A phenylalanine at the end of a helix stands out on this target, a MafI family immunity protein from Enterobacteriaceae: both chains of the starting antibody Fv close around its ring. The structures and binding effects described here come from computation, and experiments could tell a different story.

Target sequence: MREGIKTFGARFAGRVNAEKLRFAIEYVDFGESGLAFETICDYIVEEDAPISEEEYRLAVEIFNDYGGKWGGFSIEHMKALIVKEGGSAL

Starting Fv: VH: EVQLVQSGAEVKKPGASVKVSCKASGYTSTRSLVSWVRQAPGQRLEWMGYIFIRFNIIKYNEKFTGRVTITRDTSASTAYMELSSLRSEDTAVYYCARIDLEDEDGYPIIREYWGQGTLVTVSS VL: DIQMTQSPSSLSASVGDRVTITCRASQDIGDELNWYQQKPGKAPKLLLYYASNLYSGVPSRFSGSGSGTDYTLTISSLQPEDFATYFCQQGYTRPSTFGGGTKVEIK

This is the structural model for those sequences.
């Protein structure tokens, strides 16, 4: 689970500010994985980062692991950021 | 060495508001998370919300989102928590806690600092 | 919200005693549990994070164990400065929640 959040966050290097991502990911090592996840999702939405269907499904899986508390508002908004397989760059 | 100094004790009437300050000294980095927790007499700690200072990202405990406002003034190295529509059950000591995950040079550390607490008494 | 249940609520012990305090979460919290020490009129101090990691400057007589829903703080040989109240805290879900505390008193 914790490695899943770090791996999830790391995928967005280049689509989300790298300094923000590193800062959020580091909370996983403090035992604040839900905080880290919510913050990463917030950054994705704030920066309008394009995401894949796979990335969206991974976010939902992580959200459900935390009992549906962290990142839910941002996950709902991330649906609009999905770029279909084979879709063009932004 | 980081020290957090909170504003002084306050006595308020029901329906009023209180704003507690939390000033950091020694180290001026904005790369920190500041949490606000409270402790009513003889009760457990209760988390109210936090702010990521550098990014001005704020999250609240849902119990308080209609009444709590957390802000910061980075030029003064100060975070604030304002609680409105005070009730007698809001009588508590209010703490700020700062969590740093990197040092001045960007190396990973875990450092947690607490303010001395601010007693807020709500009485009619 | 995740409920954190500590036991015992208080205990009396002598210097040199081994002290064990338990904390139970209402659901699995994936070791995202911290332990705090608090003395009267003072702010809490972090002792352990992530269930078992010793915070900087905390004496090695403090240790943590457990997983899932059940966690334990152990003080291997109680010292005079250890008479305090101890809290657990989960960081797994928002809002972060705290245990009711265990007061450790001198016998």
């Amino acid at each position: 689970m914790r490695e899943g959040i770090k791996t999830f966050g790391a995928r967005f290097a280049g689509r989300v500010n790298a300094e923000k991502l590193r800062f959020a990911i580091e909370y996983v090592d403090f035992g604040e994985s839900g905080l880290a996840f919510e913050t990463i999702c917030d950054y994705i939405v704030e920066e309008d980062a394009p995401i894949s269907e796979e990335e969206y499904r991974l976010a939902v899986e992580i959200f459900n692991d935390y009992g549906g508390k962290w990142g839910g508002f941002s996950i709902e908004h991330m649906k609009a950021l999905i770029v279909k397989e084979g879709g063009s760059a932004l | 060495e980081v020290q957090l100094v909170q504003s002084g004790a306050e006595v308020k009437k029901p329906g009023a508001s209180v704003k507690v300050s939390c000033k950091a000294s020694g180290y001026t980095s904005t790369r920190s998370l500041v949490s606000w927790v409270r402790q009513a007499p003889g009760q457990r700690l209760e988390w109210m919300g936090y702010i990521f200072i550098r990014f001005n990202i704020i999250k609240y405990n849902e119990k308080f989102t209609g009444r709590v406002t957390i802000t910061r003034d980075t030029s003064a190295s100060t975070a604030y928590m304002e609680l409105s529509s005070l009730r007698s059950e809001d009588t508590a000591v209010y703490y700020c806690a700062r969590i740093d995950l990197e040092d001045e040079d960007g190396y990973p550390i875990i450092r947690e600092y607490w303010g001395q607490g601010t007693l807020v008494t709500v009485s009619s | 919200d995740i409920q954190m249940t500590q036991s015992p609520s208080s205990l009396s012990a002598s210097v040199g005693d081994r002290v064990t305090i338990t904390c139970r979460a209402s659901q699995d919290i994936g070791d995202e549990l911290n332990w705090y020490q608090q003395k009267p009129g003072k702010a809490p101090k972090l002792l352990l994070y992530y269930a078992s990691n010793l915070y900087s400057g905390v004496p090695s007589r403090f240790s943590g164990s457990g997983s899932g829903t059940d966690y334990t703080l152990t003080i291997s040989s109680l010292q005079p400065e250890d008479f305090a109240t101890y809290f657990c805290q989960q960081g797994y879900t928002r809002p972060s929640t705290f245990g009711g505390g265990t007061k450790v008193e001198i016998k």

Numbering runs sequentially along each chain. That phenylalanine, target F30, forms a greasy patch with F23, Y27 and L35, bordered by acids including E26, E32, E38 and D42.

## Trial 1: Tryptophans and a glutamine

Heavy-chain F55→W and E102→W with light-chain Y92→Q are predicted to be harmful. The old residues touched target K20, F23 and Y43, paired with R22, and lay against Y66, respectively. The variant cannot be placed reliably, so its new contacts are unknown.

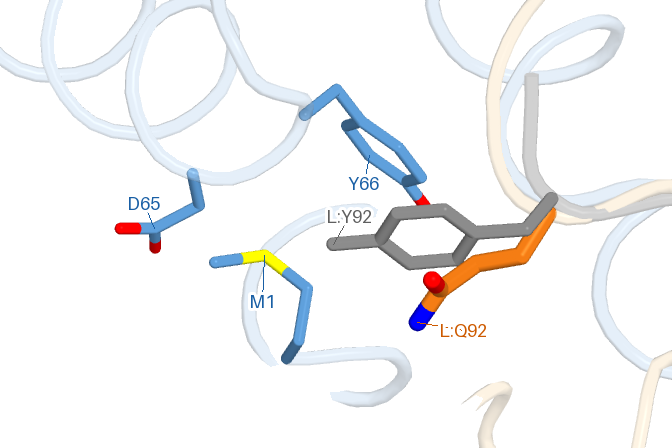
Light-chain Y92→Q near target D65 and Y66, with the old side chain gray, the new one orange and target residues blue. Only one of the repeated predictions is pictured each time, with dashes for its possible hydrogen bonds; the text goes by what most predictions agree on, which may be fewer bonds.

## Trial 2: Charged positions

Heavy-chain Y50→D, R54→K and E102→V, plus light-chain R94→K, are also predicted to be harmful. Y50 covered target L35, while the others formed salt bridges to E19, R22 and E38. Lysine keeps arginine's charge with less reach, but no trustworthy pose emerges to show whether that matters.

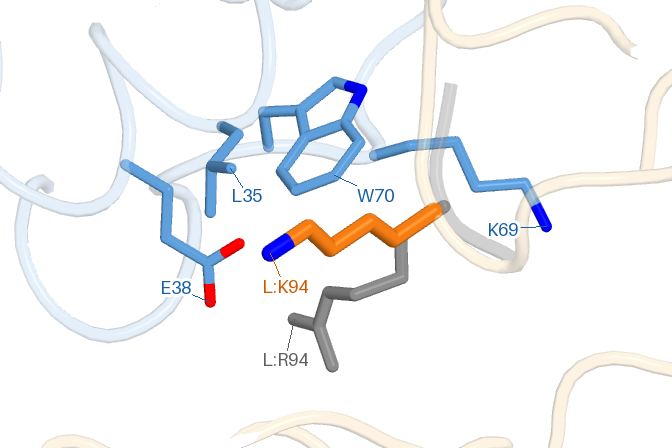
Light-chain R94→K, overlaid on the earlier pose, near target E38 and W70.

## Trial 3: The first loop of each chain

Heavy-chain R31→Y and L33→K with light-chain G30→R are predicted to be helpful. Y31 trades a salt bridge to target E19 for a hydrogen bond, keeps touching F23, and removes a positive charge beside R22. K33 retains leucine's contacts with Y27 and L35 while its amine reaches E32. R30 adds a salt bridge and a hydrogen bond to D65. Better charge matching plausibly explains the gain, and all three edits are carried forward.

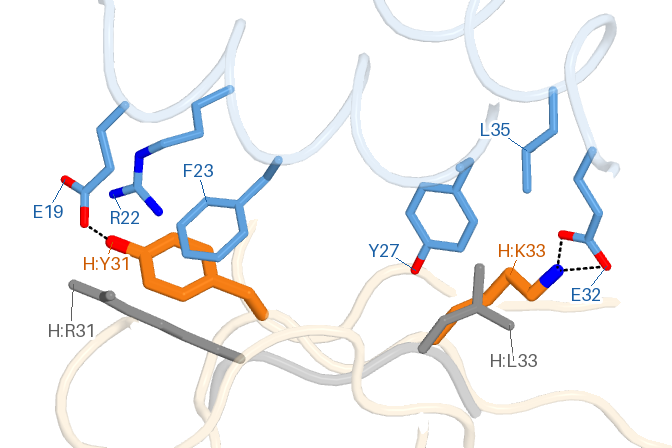
Heavy-chain R31→Y and L33→K among target E19, F23, Y27, E32 and L35.

## Trial 4: Around the aromatic patch

The combination of heavy-chain F52→L, L101→K and E102→A is predicted to be very harmful. F52 and L101 covered target Y27 and its greasy neighbors, and E102 paired with R22. Losing a ring and introducing charge there could be costly, though the new pose is too uncertain to tell.

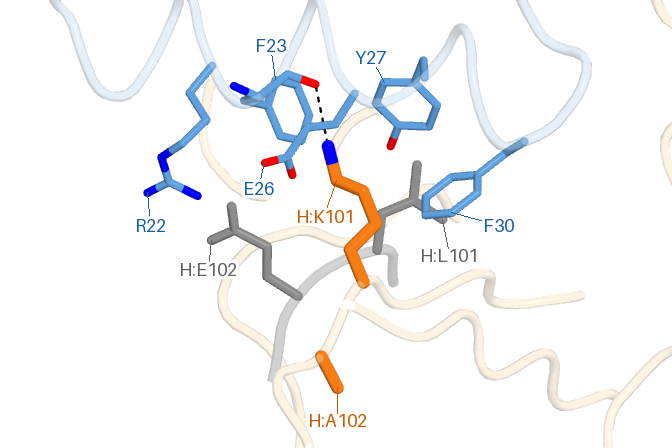
Heavy-chain L101→K and E102→A near target R22, Y27 and F30.

## Trial 5: Two leucines

Heavy-chain I57→L and K59→L are predicted to be strongly harmful. I57 rested against target Y43, and K59 paired with D42. Leucine cannot make that salt bridge, a possible explanation that remains unchecked without a dependable pose.

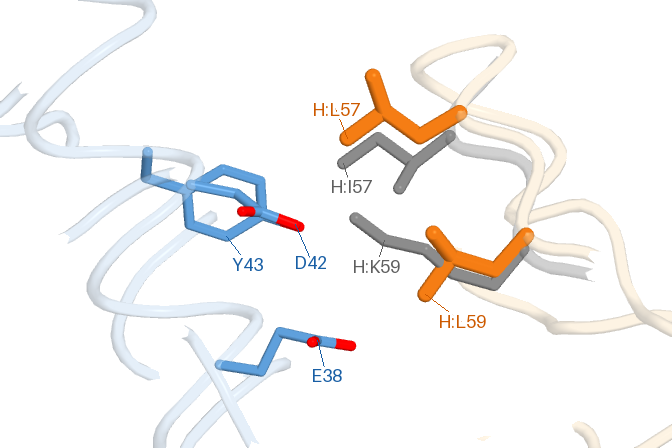
Heavy-chain I57→L and K59→L, overlaid on the earlier pose, near target D42 and Y43.

## Trial 6: An acid and a hydroxyl

Heavy-chain F55→D with light-chain Y50→F is predicted to be very helpful. Where F55 leaned on target K20, D55 touches and hydrogen-bonds to Y43, suggesting this spot suits a polar group. Light-chain F50 keeps the contacts with R2, D29 and G31 and adds target F30. Heavy-chain K59 also pairs with E38, although light-chain Y92 loses its bond to the D65 backbone. Both edits join the best design so far, and their contributions cannot be separated.

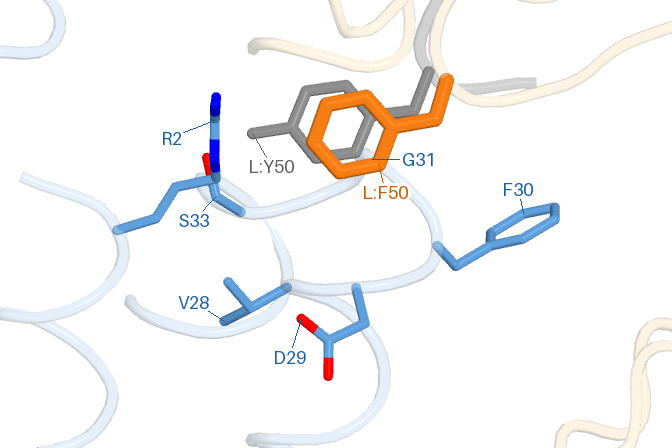
Light-chain Y50→F beside target R2, D29, F30 and G31.

## Trial 7: Both sides of target F30

For heavy-chain L101→F with light-chain F50→E and T93→L, the predicted effect is very harmful. L101 and F50 both touched target F30, and T93 touched Y66. Glutamate might be repelled by target D29, but the variant's placement is unresolved.

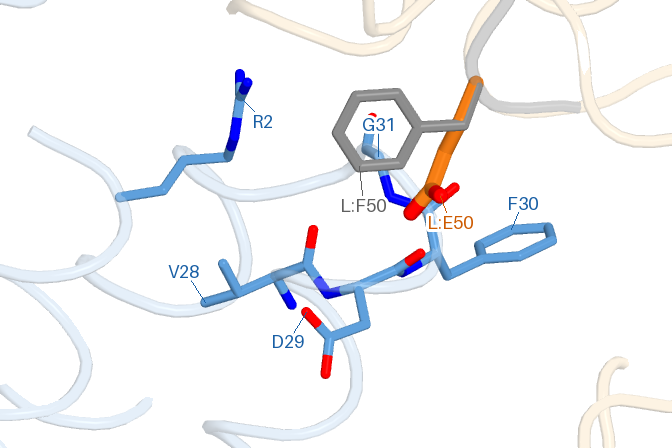
Light-chain F50→E, overlaid on the earlier pose, near target D29 and F30.

## Trial 8: Two methionines

Heavy-chain K33→M and light-chain R30→M are predicted to be markedly harmful. M33 still touches target Y27 but loses L35 and the salt bridge to E32. M30 keeps a backbone bond to R2 but loses the bridge to D65. Methionine offers length without charge, apparently a poor trade beside these acids.

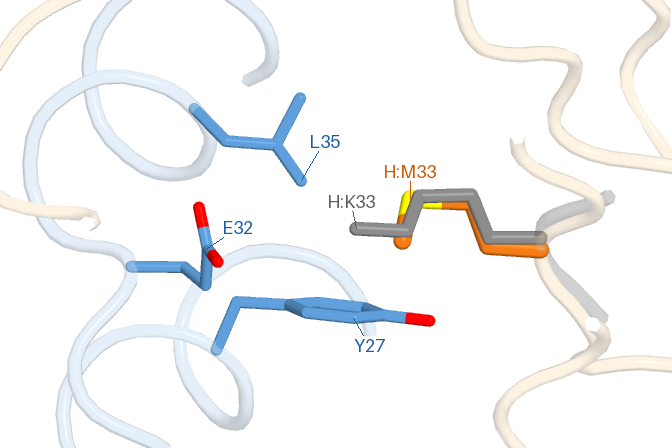
Heavy-chain K33→M near target Y27, E32 and L35.

## Trial 9: A tyrosine and a glutamine

Together, heavy-chain K33→Y and L101→Q are predicted to be very harmful. Y33 keeps target Y27 and L35 but gives up the salt bridge to E32. Q101 bonds to the F23 backbone and leaves E26 and F30, and heavy-chain I99 also loses F30. The new hydrogen bond seemingly cannot repay the lost charge pairing and nonpolar cover.

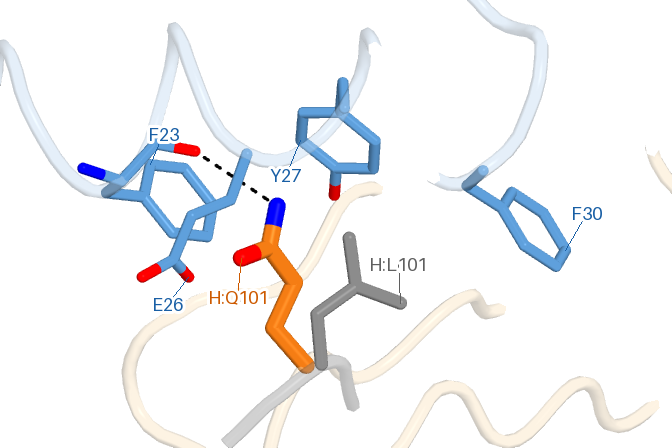
Heavy-chain L101→Q among target F23, E26, Y27 and F30.

## Trial 10: Two rings near target L35

Heavy-chain Y50→E and F52→M are predicted to be harmful. Both keep their partners: target L35 for E50, and F23, Y27, L35 and T39 for M52. Light-chain R94 switches its salt bridge from E38 to E32. The contacts explain little, though flexible chains may fill this space less well than rings.

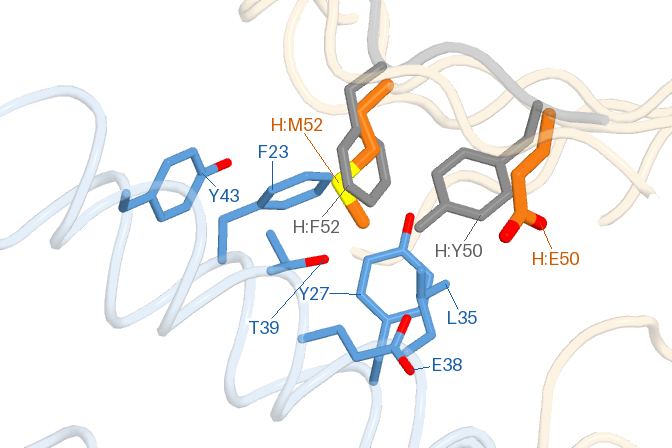
Heavy-chain F52→M and Y50→E near target Y27, L35 and E38.

## Trial 11: Phenylalanines and a serine

Heavy-chain Y31→F, Y50→S and K59→F are predicted to be severely harmful. The tyrosines touched target F23 and L35, respectively, and K59 bridged E38 and D42. No credible pose results, but both substitutions tried for K59 remove a charge facing target acids.

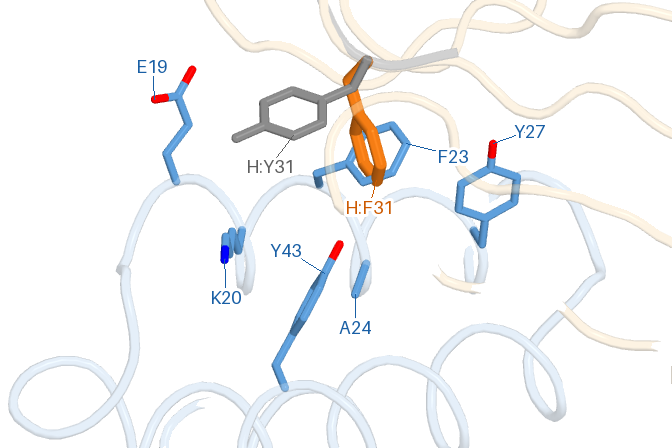
Heavy-chain Y31→F, overlaid on the earlier pose, near target E19 and F23.

## Trial 12: Around target E32 and E26

Heavy-chain K33→Y and P108→T, with light-chain G91→K and T93→S, are predicted to be helpful. Y33 keeps target Y27 and L35 and hydrogen-bonds to E32, while K91, replacing a glycine that only grazed the target, takes over the E32 salt bridge. Unlike the proline, T108 engages the target, bonding to R22 and E26 and touching F30. S93 gives up Y66.

All four edits are kept. K33→Y also appeared in trial 9, so context matters: here E32 still has a positive partner and L101 stays in place, either of which could explain the difference.

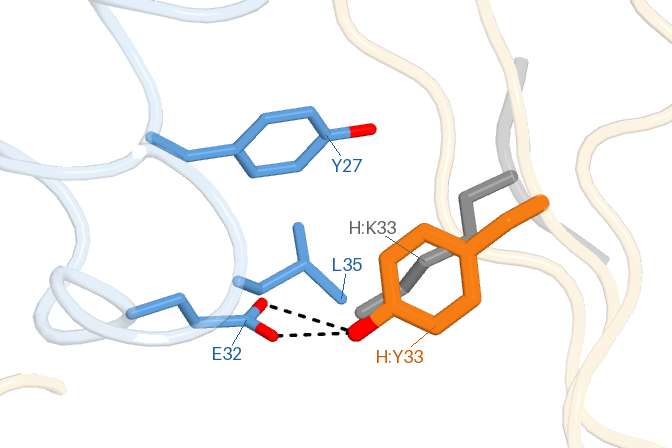
Heavy-chain K33→Y beside target Y27, E32 and L35.

## Trial 13: Changing side-chain size

Heavy-chain Y33→W and L101→A with light-chain R30→N and Y92→L are predicted to be very harmful. W33 gains target T39 but loses E32, and the short A101 no longer reaches F30. Neither N30 nor L92 keeps its predecessor's bonding to D65. These losses may add up.

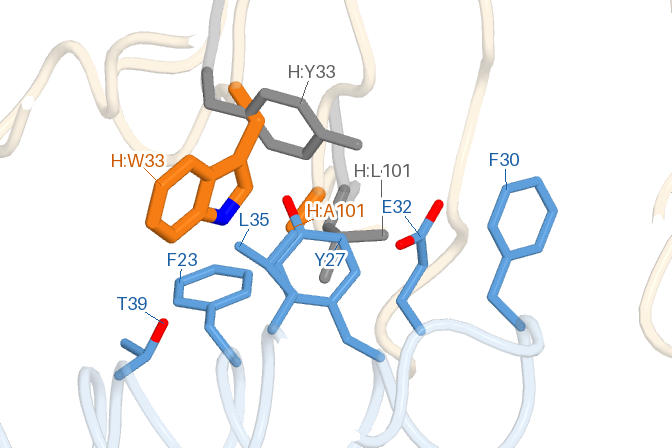
Heavy-chain Y33→W and L101→A near target Y27, F30, E32 and T39.

## Trial 14: Exchanging polar and nonpolar groups

A strongly harmful effect is predicted for heavy-chain D55→I with light-chain F50→N, Y92→I and S93→M. I55 still touches target Y43 but loses the hydrogen bond to it and a salt bridge D55 had formed with K20. N50 bonds to R2 while abandoning D29 and F30, and I92 loses the D65 bond. M93's new contacts with Y66 and K69 apparently fall short of compensating.

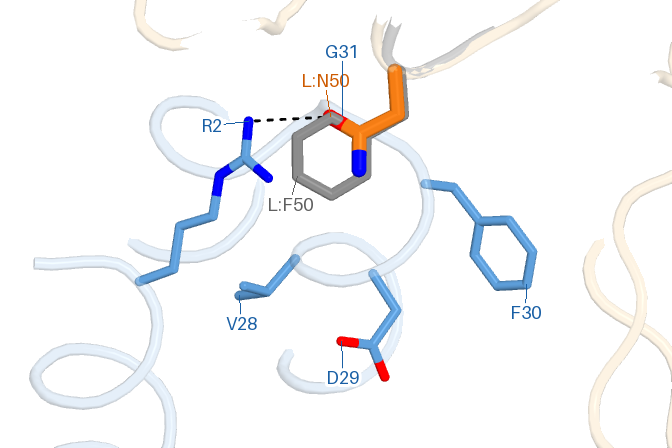
Light-chain F50→N near target R2, D29, F30 and G31.

## Trial 15: A glycine and a tryptophan

Heavy-chain D55→G and light-chain Y92→W are predicted to be harmful. Glycine removes a like charge near target E46, but also the bonds to K20 and Y43. W92 keeps Y66 and W70, yet both it and light-chain R30 lose their bonds to the D65 backbone. The lost polar contacts probably outweigh the eased repulsion.

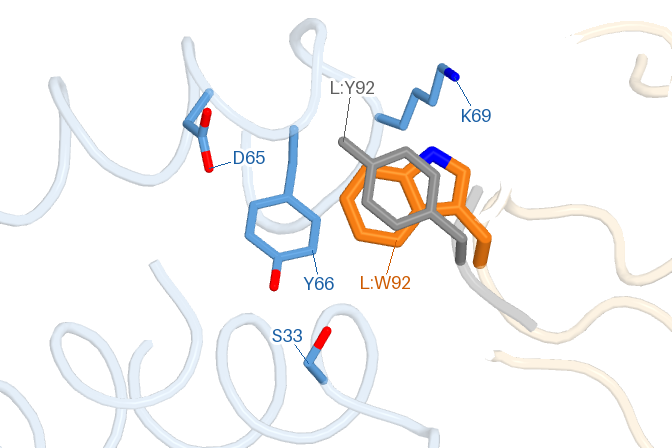
Light-chain Y92→W near target D65 and Y66.

## Trial 16: Position 50 in both chains

Heavy-chain Y50→D and L101→M with light-chain F50→Y are predicted to be very harmful. M101 and light-chain Y50 retain their predecessors' contacts, adding target E26 and R2, respectively. Heavy-chain D50 loses both L35 and a hydrogen bond to E38, making it the likeliest cause, though it is not tested alone.

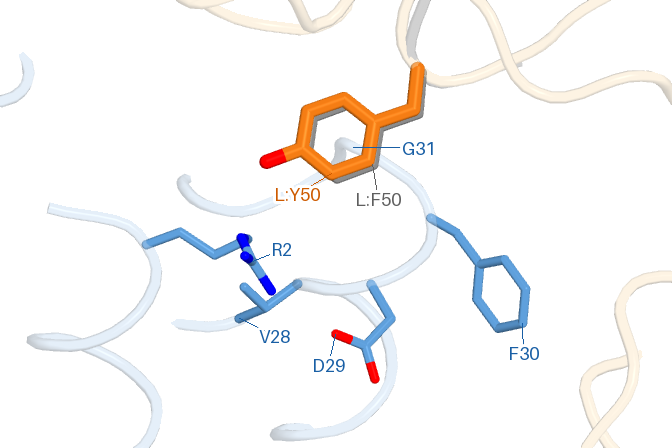
Light-chain F50→Y beside target R2, D29 and F30.

## Trial 17: Aliphatic residues and an arginine

Heavy-chain Y50→V and I99→L with light-chain S93→R are predicted to be strongly harmful. L99 sits more snugly against target Y27 and E32, and R93 bonds to the Y66 backbone, where the old residues made only glancing contacts. However, V50 reaches neither L35 nor E38, and heavy-chain Y33 loses its bond to E32. Shortening heavy-chain position 50 again looks costly.

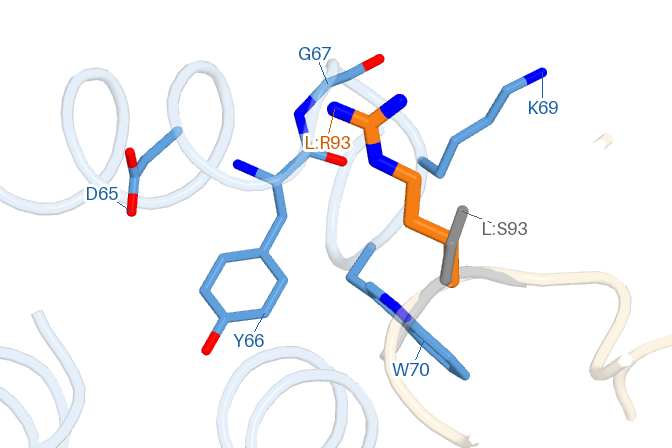
Light-chain S93→R near target Y66, K69 and W70.

## The resulting design

The best design overall comes from trial 12 and includes the edits from trials 3 and 6. It is predicted to bind much better than the start, with a confidently modelled interface.

Final Fv: VH: EVQLVQSGAEVKKPGASVKVSCKASGYTSTYSYVSWVRQAPGQRLEWMGYIFIRDNIIKYNEKFTGRVTITRDTSASTAYMELSSLRSEDTAVYYCARIDLEDEDGYTIIREYWGQGTLVTVSS VL: DIQMTQSPSSLSASVGDRVTITCRASQDIRDELNWYQQKPGKAPKLLLYFASNLYSGVPSRFSGSGSGTDYTLTISSLQPEDFATYFCQQKYSRPSTFGGGTKVEIK

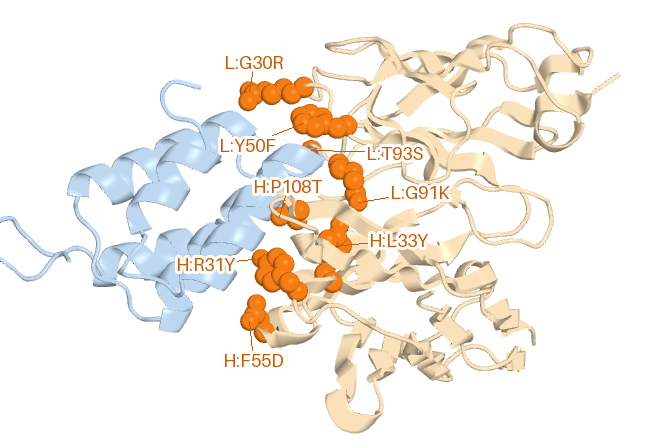
The final complex, with the target pale blue, the binder pale orange and side chains that differ from the start as orange spheres.

The predictions favor rings and aliphatic side chains over target F23, Y27, F30 and L35, supplied by heavy-chain Y31, Y33, Y50, F52, L101 and I110 and light-chain Y49 and F50. Light-chain Y92 extends the interface to Y66 and W70.

Around that patch, they favor positive partners for the target's acids: light-chain K91 for E32, R94 for E38 and R30 for D65, and heavy-chain K59 for D42. Small polar side chains suit the edges, with heavy-chain D55 meeting K20 and Y43, and T108 meeting R22 and E26.

They disfavor replacing heavy-chain Y50 or L101, uncovering target F30, and removing a salt bridge to E32, D42 or D65 without supplying another. Because every trial combines edits, these are inferred preferences, and no single residue's contribution is established.